Client: The site I'm looking at has an arginine on a loop, with binder aspartates gathered around it. The target is a PBS lyase from Clostridiaceae, possibly just one domain, and the binder is a nanobody.

Target: MKKLTWSQIEEMSDTEITYLLYLEGKDIKTICRIRGIDRVDAERHIIEGKIKYRIFEGTKNTEDIVKRLLRCHKDERQNALKIMGTQDIKKLERYALENLYTSTRDECLFYIWLLGEIKSKDAVQAIITFLRCRDGNIKRICCSALGKIGDLRAEDSLILCLDENRTQIKEYAIKALGRIKSKKALERLKKISLDENERDYIKRLQILPLMR

Starting nanobody: QVQLVESGGGLVQTGGSLRLSCAASGRTSGIAAMGWFRQAPGKEREFVSSIDLSDGDTFYANSVKGRFTISRDNAKNTVYLQMNSLKAEDTAVYYCAAANISVVEEDLLAFYPYWGQGTQVTVSS

Computed backbone of the complex, before any changes:
Amino acid sequence: MKKLTWSQIEEMSDTEITYLLYLEGKDIKTICRIRGIDRVDAERHIIEGKIKYRIFEGTKNTEDIVKRLLRCHKDERQNALKIMGTQDIKKLERYALENLYTSTRDECLFYIWLLGEIKSKDAVQAIITFLRCRDGNIKRICCSALGKIGDLRAEDSLILCLDENRTQIKEYAIKALGRIKSKKALERLKKISLDENERDYIKRLQILPLMR
Amino acid sequence: QVQLVESGGGLVQTGGSLRLSCAASGRTSGIAAMGWFRQAPGKEREFVSSIDLSDGDTFYANSVKGRFTISRDNAKNTVYLQMNSLKAEDTAVYYCAAANISVVEEDLLAFYPYWGQGTQVTVSS
């Protein structure tokens, strides 16, 4: 494991030097002055340093990376995906698909979220199957992921979620149908927008699919 | 790893009753649902009943509603299937299954990664 210390500065990348200044508690303005870089570059270096040294350092396989990502906040996970190479993303995709059905609840939420973020077309059928889960958070993440993937194979299953009594799940299904631009859902979405018993927030969501 | 052991199968006459038991052991802390499936000779494994371990909600295949009751032992990781008014068509190997995620009923064998070895139930006419 490579230590981040000033004694090794000649072997440190620009990103590592900026990150070490951040770890010492210097503010972004001071870092920009010391490094001779603008705020955007300094922030990028700090994010990359956090990802490298909190998530990737010392990992030997995909399982190690998954364990680290499970402990992270969503923002850290998103940043990690942004800097990962294509082959590492494919390894994560394969790992998630292979382990989805034997996962714990928290692992399942993470895998479905991940598959949505990377827009995995291979995951569509599995995520559709998980819409039949009783857990409301899993159903919401399934709807969100299917919307991000944008594959019309999910259309009928998402339309069925419009019958859901739980408002949050219905909301995510509406957003997903809008993101996939489902023409088949338009009549149901119009009926929901005109229903006096629906909450105003839900009615306003219907307009987005029609405008796209 | 989770291990599931069924018991209580046997031979019974039409109209009779049996009670199946399934004891779970090993790393059971993540199990959210347990259930029963059955497989008659030459047929696919089919859903019979399940119970959500978090809220106790129960689910039944239409062919067994009103005749079968699933329950659990609060003190143990054990579920039971009380089978009443048995018919010849109930003859099958009955499997206990467990899942880390609770689902609504049938056709979702994929959600059940843990299975017992099965117990034979034979209903004679």

Consultant: That is the target's Arg134, numbering each chain sequentially, without an antibody scheme. The nanobody's CDR2 meets it, while CDR3 lies across neighbouring loops and helices. All the structures and binding outcomes here come from computation, not measurement.

Client: First, p.Asn100His/p.Ile101Met in CDR3. Asn100 hydrogen-bonds to the backbone of target Thr102 and Ser103, and Ile101 sits against target Cys108, Phe130, Cys133 and Ile138. True or false: this mutant is predicted to outperform the starting design.

Consultant: True, and it becomes the current lead. His100 gives up the hydrogen bonds and rests on target Ser103 and Thr104, while Met101 occupies the same hydrophobic patch. These contacts don't clearly explain the gain.

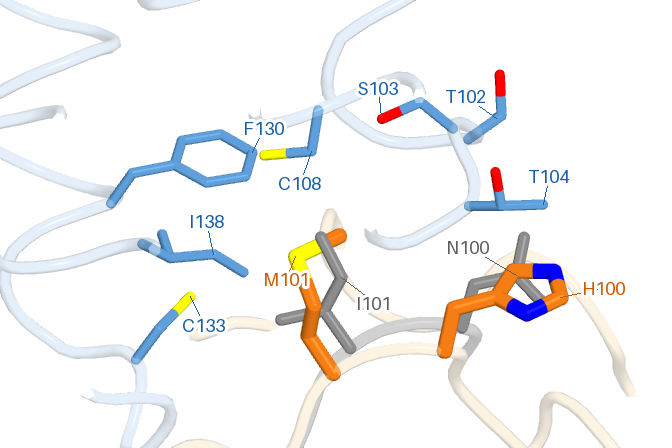
Substitutions p.Asn100His/p.Ile101Met near target Thr102, Ser103, Phe130 and Ile138, with old side chains gray, new ones orange and target residues blue. These views use one predicted model apiece and draw its polar contacts as dashes; the text follows the consensus of the predictions, so the two can differ.

Client: How is predicted binding affected by p.Asp55Tyr/p.Ser102Gly? Asp55 in CDR2 forms a salt bridge with target Arg134, and Ser102 in CDR3 lies against it, backbone hydrogen-bonded to backbone.

Consultant: Very negatively, and no reliable arrangement emerges. Tyrosine removes a complementary charge and glycine may loosen the loop, so either could be responsible.

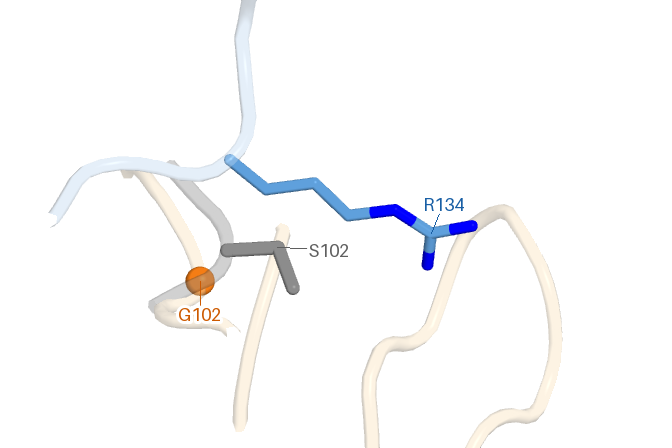
Substitution p.Ser102Gly beside target Arg134.

Client: Take p.Ser102Asp/p.Asp107Asn. Ser102 holds target Arg134, and Asp107 in CDR3 pairs with target Arg132. Is the mutant predicted to bind worse than the current lead?

Consultant: Yes, far worse, with its placement uncertain. Asparagine cannot make a salt bridge, and aspartate may fit poorly where the backbones meet.

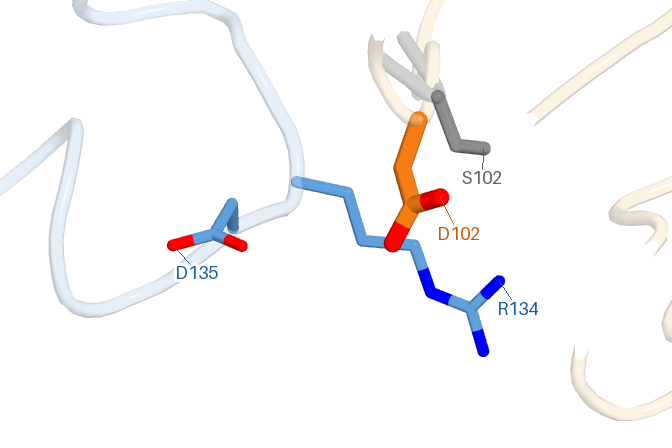
Substitution p.Ser102Asp near target Arg134 and Asp135.

Client: Quick check on p.Val104Ala/p.Ala110Val, both in CDR3. Val104 touches target Arg134, and Ala110 touches target Tyr101. Predicted gain, loss or wash?

Consultant: Gain, so both substitutions carry forward. Ala104 makes a backbone hydrogen bond to the backbone of target Arg132, and Val110 stays on Tyr101. Perhaps alanine lets the loop approach more closely while valine covers more of the ring.

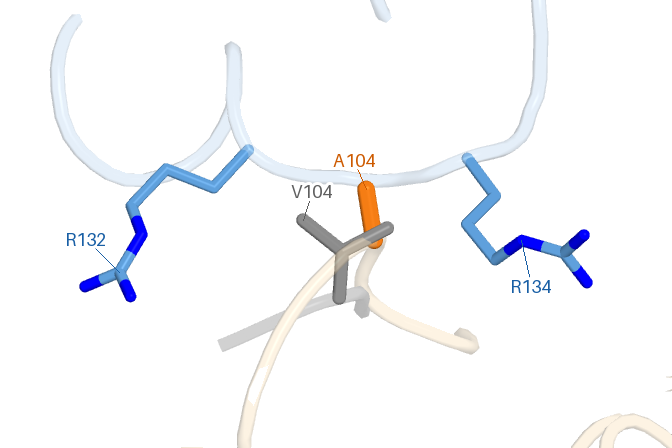
Substitution p.Val104Ala beside target Arg132 and Arg134.

Client: Is p.Asp57Leu/p.Phe111Glu predicted to be the better binder? Asp57 in CDR2 pairs with target Arg134, and Phe111 in CDR3 nestles against target Tyr101, Thr129, Phe130 and Cys133.

Consultant: No, it's predicted much worse and can't be placed with confidence. It removes a charge from an ionic pair and puts one on a largely nonpolar surface, both plausibly costly.

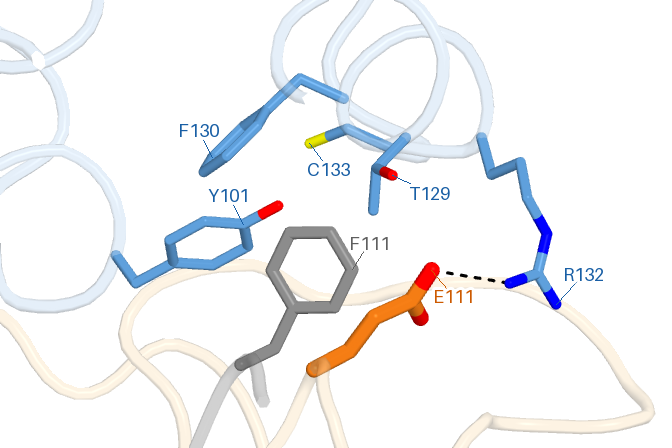
Substitution p.Phe111Glu near target Tyr101, Thr129, Phe130 and Cys133.

Client: Good or bad for predicted binding: p.Met101Ile/p.Val103Pro? Met101 fills the patch around target Phe130, and Val103 in CDR3 leans on target Arg132.

Consultant: Good, and this is now the current lead. Ile101 keeps the same partners, while Pro103 only grazes target Arg132, Cys133 and Arg134. Ala104 gains contact with Cys133 and Phe111 with Arg132, though Asp57 stops resting against Arg134 and keeps just its salt bridge. Proline may stiffen the loop usefully, but its effect isn't isolated.

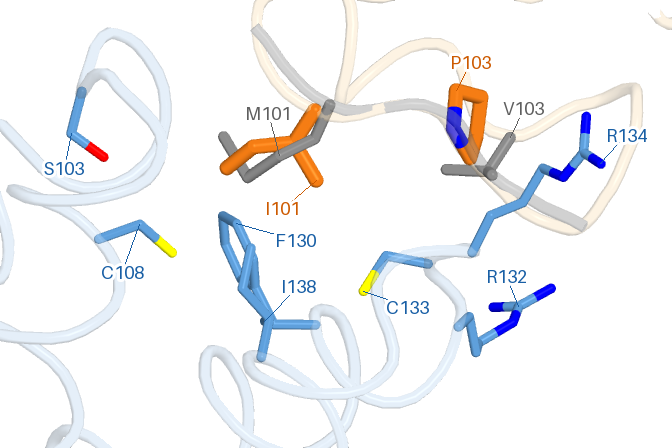
Substitutions p.Met101Ile/p.Val103Pro near target Phe130, Arg132, Cys133 and Ile138.

Client: Next, p.Ser29Phe/p.His100Asn. Ser29 in CDR1 has no stable target contact, and His100 touches target Ser103 and Thr104. True or false: it's predicted to outperform the current lead.

Consultant: False, they roughly tie, and the lead stays. Phe29 finds no lasting partner, and Asn100 regains its hydrogen bonds to the target backbone. Either polar residue seems workable at 100.

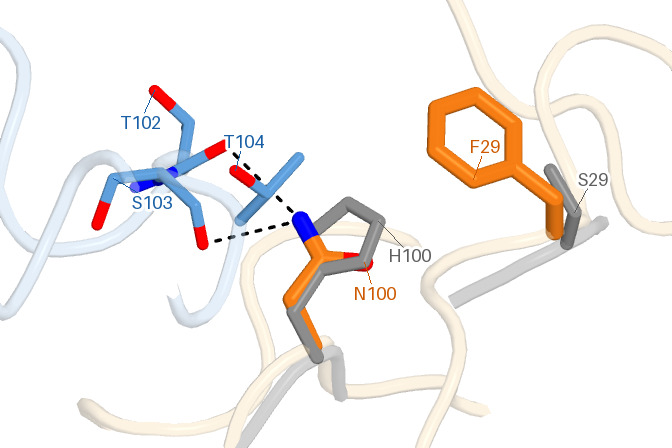
Substitutions p.Ser29Phe/p.His100Asn, with target Thr102, Ser103 and Thr104.

Client: What does p.Phe111Val/p.Pro113Ile do to predicted binding? Phe111 now touches target Thr129, Phe130, Arg132 and Cys133, and Pro113 in CDR3 rests on target Thr102.

Consultant: It lowers it sharply. Ile113 still meets Thr102, but Val111 has no steady partner, probably being too short. His100 also leaves target Ser103, although Asp107 regains a salt bridge to Arg132.

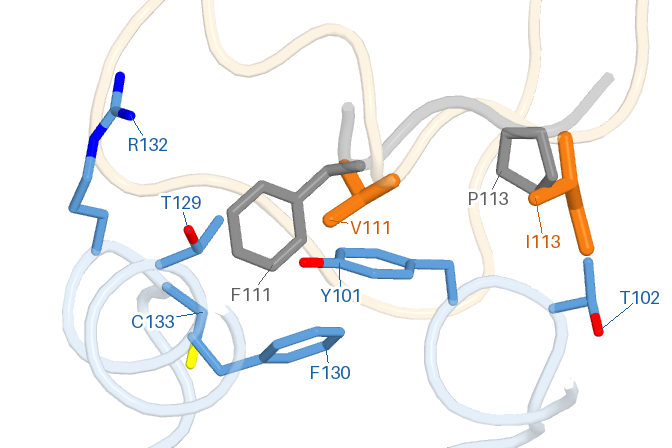
Substitutions p.Phe111Val/p.Pro113Ile near target Thr102, Thr129 and Phe130.

Client: Is p.Ser102Lys/p.Phe111Tyr expected to bind worse? The old residues contact target Arg134 and the Phe130 surface, respectively.

Consultant: Yes, much worse, with no trustworthy model of the complex. Lysine brings positive charge next to an arginine, and tyrosine's hydroxyl may lack room. I can't separate the two.

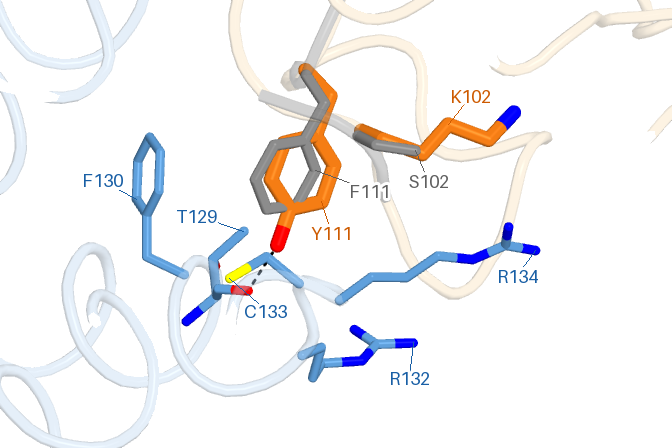
Substitutions p.Ser102Lys/p.Phe111Tyr near target Phe130, Arg132 and Arg134.

Client: Then p.Phe111Met/p.Pro113Glu, replacing the ring against target Thr129, Phe130, Arg132 and Cys133, and the proline on target Thr102. Predicted gain, loss or wash?

Consultant: A large loss. Met111 retains only Phe130, Glu113 stays on Thr102, and the binder's Leu108 reaches Thr129. Thinner coverage at 111 may matter, as may losing proline's rigidity.

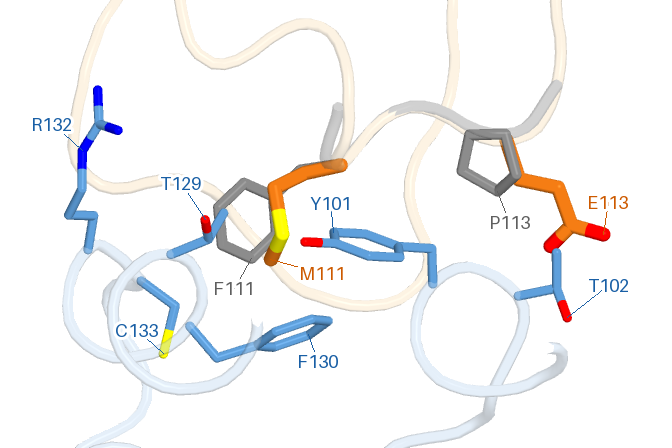
Substitutions p.Phe111Met/p.Pro113Glu near target Thr102, Thr129 and Phe130.

Client: Is p.Asp57Tyr/p.Phe111Ser predicted to bind better? Asp57 has its salt bridge to target Arg134, and Phe111 covers the Phe130 surface.

Consultant: No, predicted worse. Tyr57 lies against Arg134 without the charge, and Ser111 just brushes target Tyr101 and Thr129. New contacts from Ala104 to Arg134 and Pro113 to Tyr101 may cushion the loss.

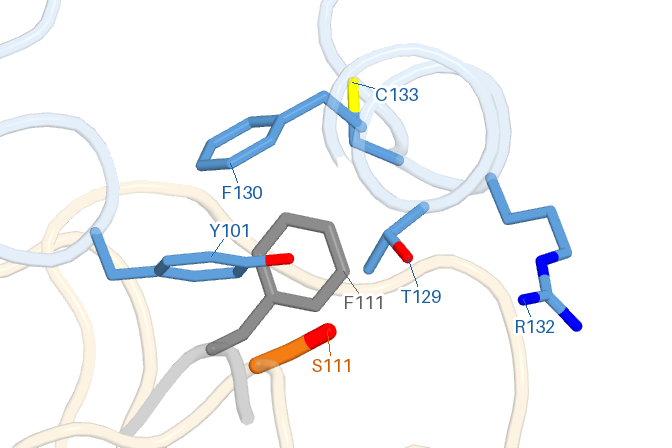
Substitution p.Phe111Ser near target Tyr101, Thr129 and Phe130.

Client: Good or bad in the predictions: p.Asp52Trp/p.Tyr114Thr? Asp52 in CDR2 pairs with target Arg134, and Tyr114 in CDR3 skims target Thr102.

Consultant: Very bad. Trp52 touches Arg134, but Asp57 and Phe59 lose their hold on it, suggesting the bulky ring disrupts that cluster. Thr114 has no stable contact, and His100 leaves target Thr104.

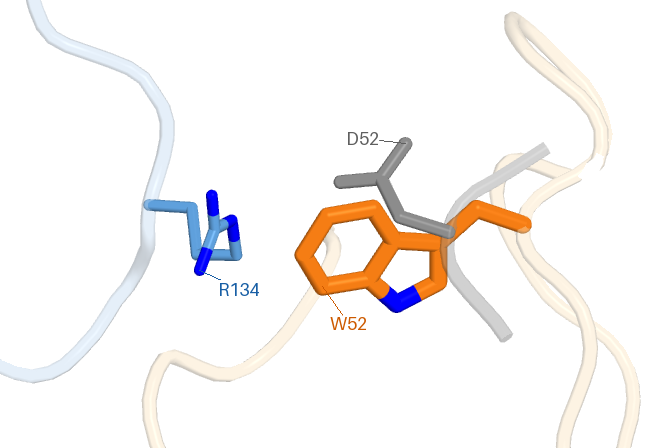
Substitution p.Asp52Trp beside target Arg134.

Client: Consider p.Ala104Met/p.Tyr114Thr. Ala104 bonds to the backbone of target Arg132 and touches Cys133, while Tyr114 grazes target Thr102. True or false: it's predicted to beat the current lead.

Consultant: False, it falls far short. Met104 keeps the bond and touches Arg132, Cys133 and Arg134, but Thr114 drifts free and His100 loses target Ser103 and Thr104. Both mutants with Thr114 disturb His100, so Tyr114 may support the loop.

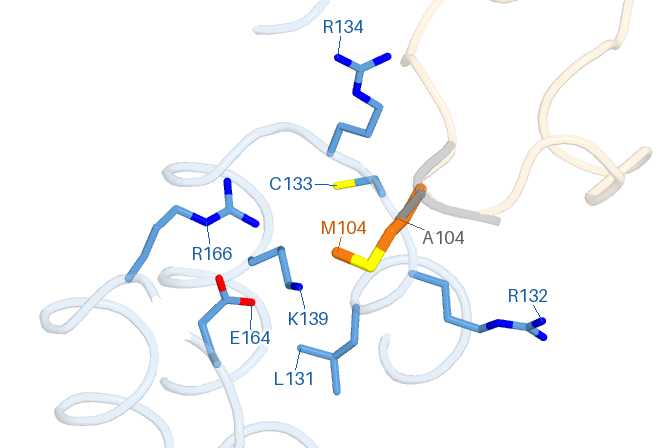
Substitution p.Ala104Met near target Arg132, Cys133 and Arg134.

Client: How does p.Glu105Ile/p.Pro113Ser affect predicted binding? Glu105 in CDR3 forms a salt bridge with target Arg132, and Pro113 sits on target Thr102.

Consultant: Negatively. Ile105 hardly reaches Arg132, while Ser113 hydrogen-bonds to the backbone of target Tyr101. That bond apparently doesn't repay the lost charge and proline.

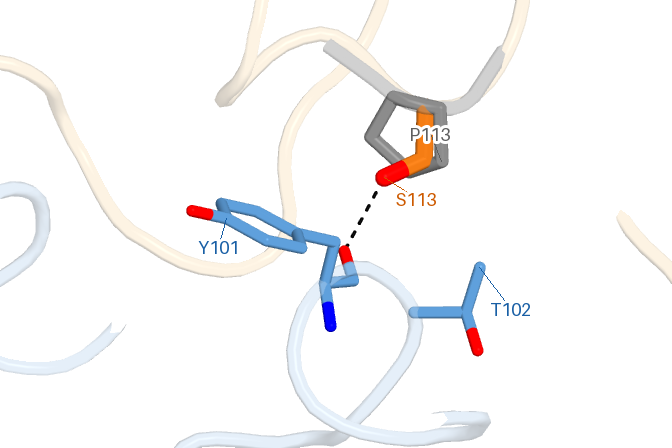
Substitution p.Pro113Ser near target Tyr101 and Thr102.

Client: Is p.Ser102Trp/p.Phe111Ser predicted worse? Again, the old residues meet target Arg134 and the Phe130 surface.

Consultant: Yes, far worse, and no convincing pose appears. Ser111 did less harm alongside Tyr57, so I suspect tryptophan crowds the backbone pairing.

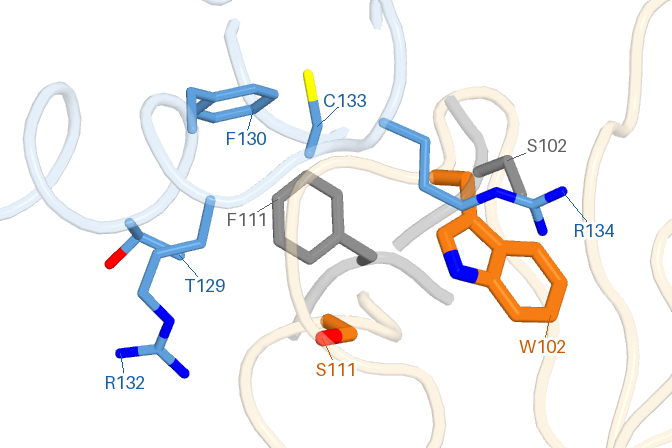
Substitutions p.Ser102Trp/p.Phe111Ser near target Phe130, Cys133 and Arg134.

Client: What about p.Phe59Asp/p.Pro113Tyr? Phe59 in CDR2 lies against target Arg134, and Pro113 against target Thr102. Predicted gain, loss or wash?

Consultant: A heavy loss. Tyr113 keeps Thr102, but Asp59 makes no lasting contact despite its charge. The arginine may need an aromatic neighbour there, though replacing proline could also contribute.

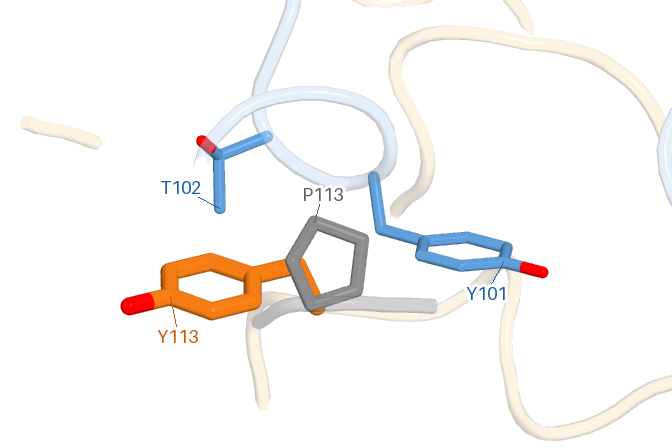
Substitution p.Pro113Tyr near target Tyr101 and Thr102.

Client: Is p.Asp55Glu/p.Ile101Asn predicted to be the better binder? Asp55 pairs with target Arg134, and Ile101 fills the hydrophobic patch.

Consultant: No, predicted worse. Asn101 retains only target Ile138, and Glu55 loses Arg134. The salt bridges from Asp52 and Asp57 go too, as does Ala104's contact with target Cys133, though Pro103 gains a backbone hydrogen bond to Arg134. A polar residue in the patch or a longer acid could be shifting the fit.

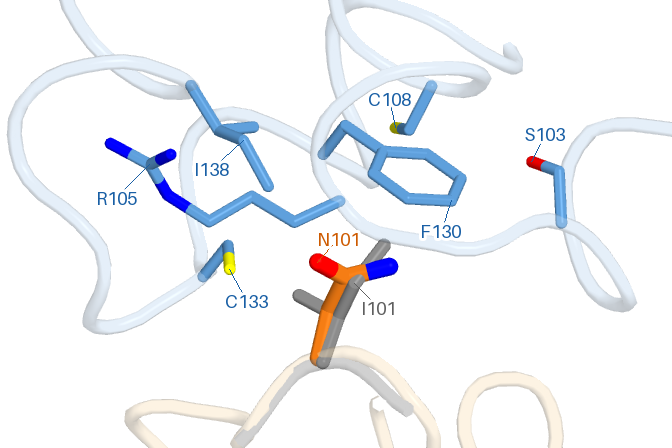
Substitution p.Ile101Asn near target Cys108, Phe130, Cys133 and Ile138.

Client: Good or bad for predicted binding: p.Ile101Val/p.Phe111Leu? Both old residues touch target Phe130 and Cys133, among others.

Consultant: Neither, so the lead stays. Val101 loses only target Cys108, and Leu111 touches target Tyr101, Thr129 and Phe130. His100 gains a hydrogen bond to the backbone of target Thr102, Tyr114 settles on that residue, and Asp107 pairs with target Arg132. Slightly smaller hydrophobic residues seem tolerable, perhaps because their neighbours adjust.

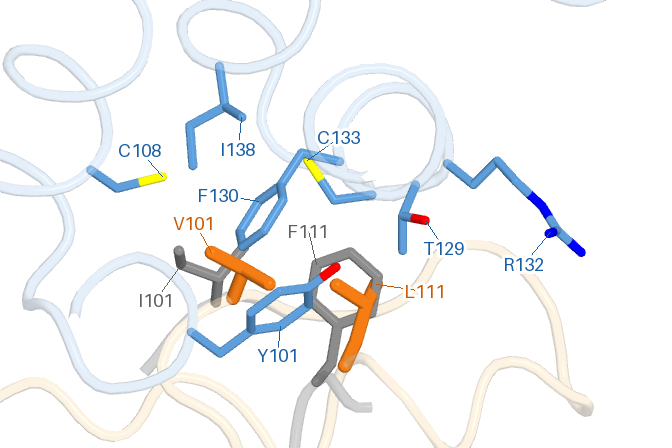
Substitutions p.Ile101Val/p.Phe111Leu near target Tyr101, Phe130, Cys133 and Ile138.

Client: Which design is best overall?

Consultant: The one carrying p.Asn100His/p.Val103Pro/p.Val104Ala/p.Ala110Val. It's predicted to bind far better than the start, with moderate confidence in the interface.

Final nanobody: QVQLVESGGGLVQTGGSLRLSCAASGRTSGIAAMGWFRQAPGKEREFVSSIDLSDGDTFYANSVKGRFTISRDNAKNTVYLQMNSLKAEDTAVYYCAAAHISPAEEDLLVFYPYWGQGTQVTVSS

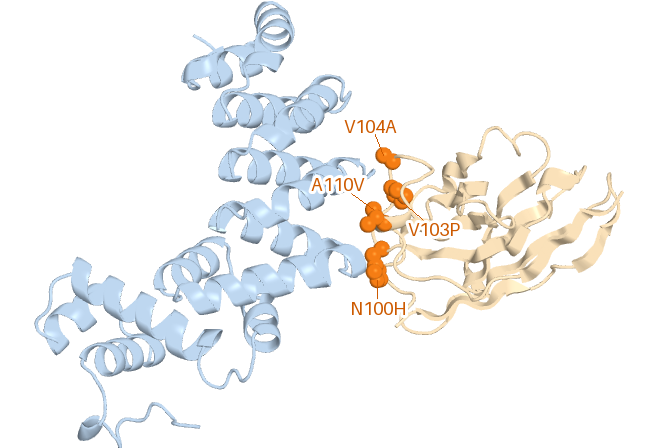
The whole final complex, target pale blue and binder pale orange, with side chains that differ from the start as orange spheres.

Client: So what does this target want from a binder?

Consultant: Since the substitutions came in pairs, single positions are inferences. Around target Arg134, the predictions favor short acids at binder positions 52, 55 and 57, an aromatic ring at 59, and serine at 102 for the backbone pairing. For target Arg132, they favor Glu105 and the backbone bond from Ala104, with Pro103 alongside.

On the nonpolar surface around target Phe130, they favor isoleucine, methionine or valine at binder position 101, and phenylalanine or leucine at 111. Toward target Tyr101 through Thr104, they favor binder Val110, Pro113 and histidine or asparagine at 100, with Tyr114 retained.

They argue against removing the acids that face the arginines, putting polar residues at binder position 101 or 111, shrinking 111 to valine, or replacing Ser102 or Pro113.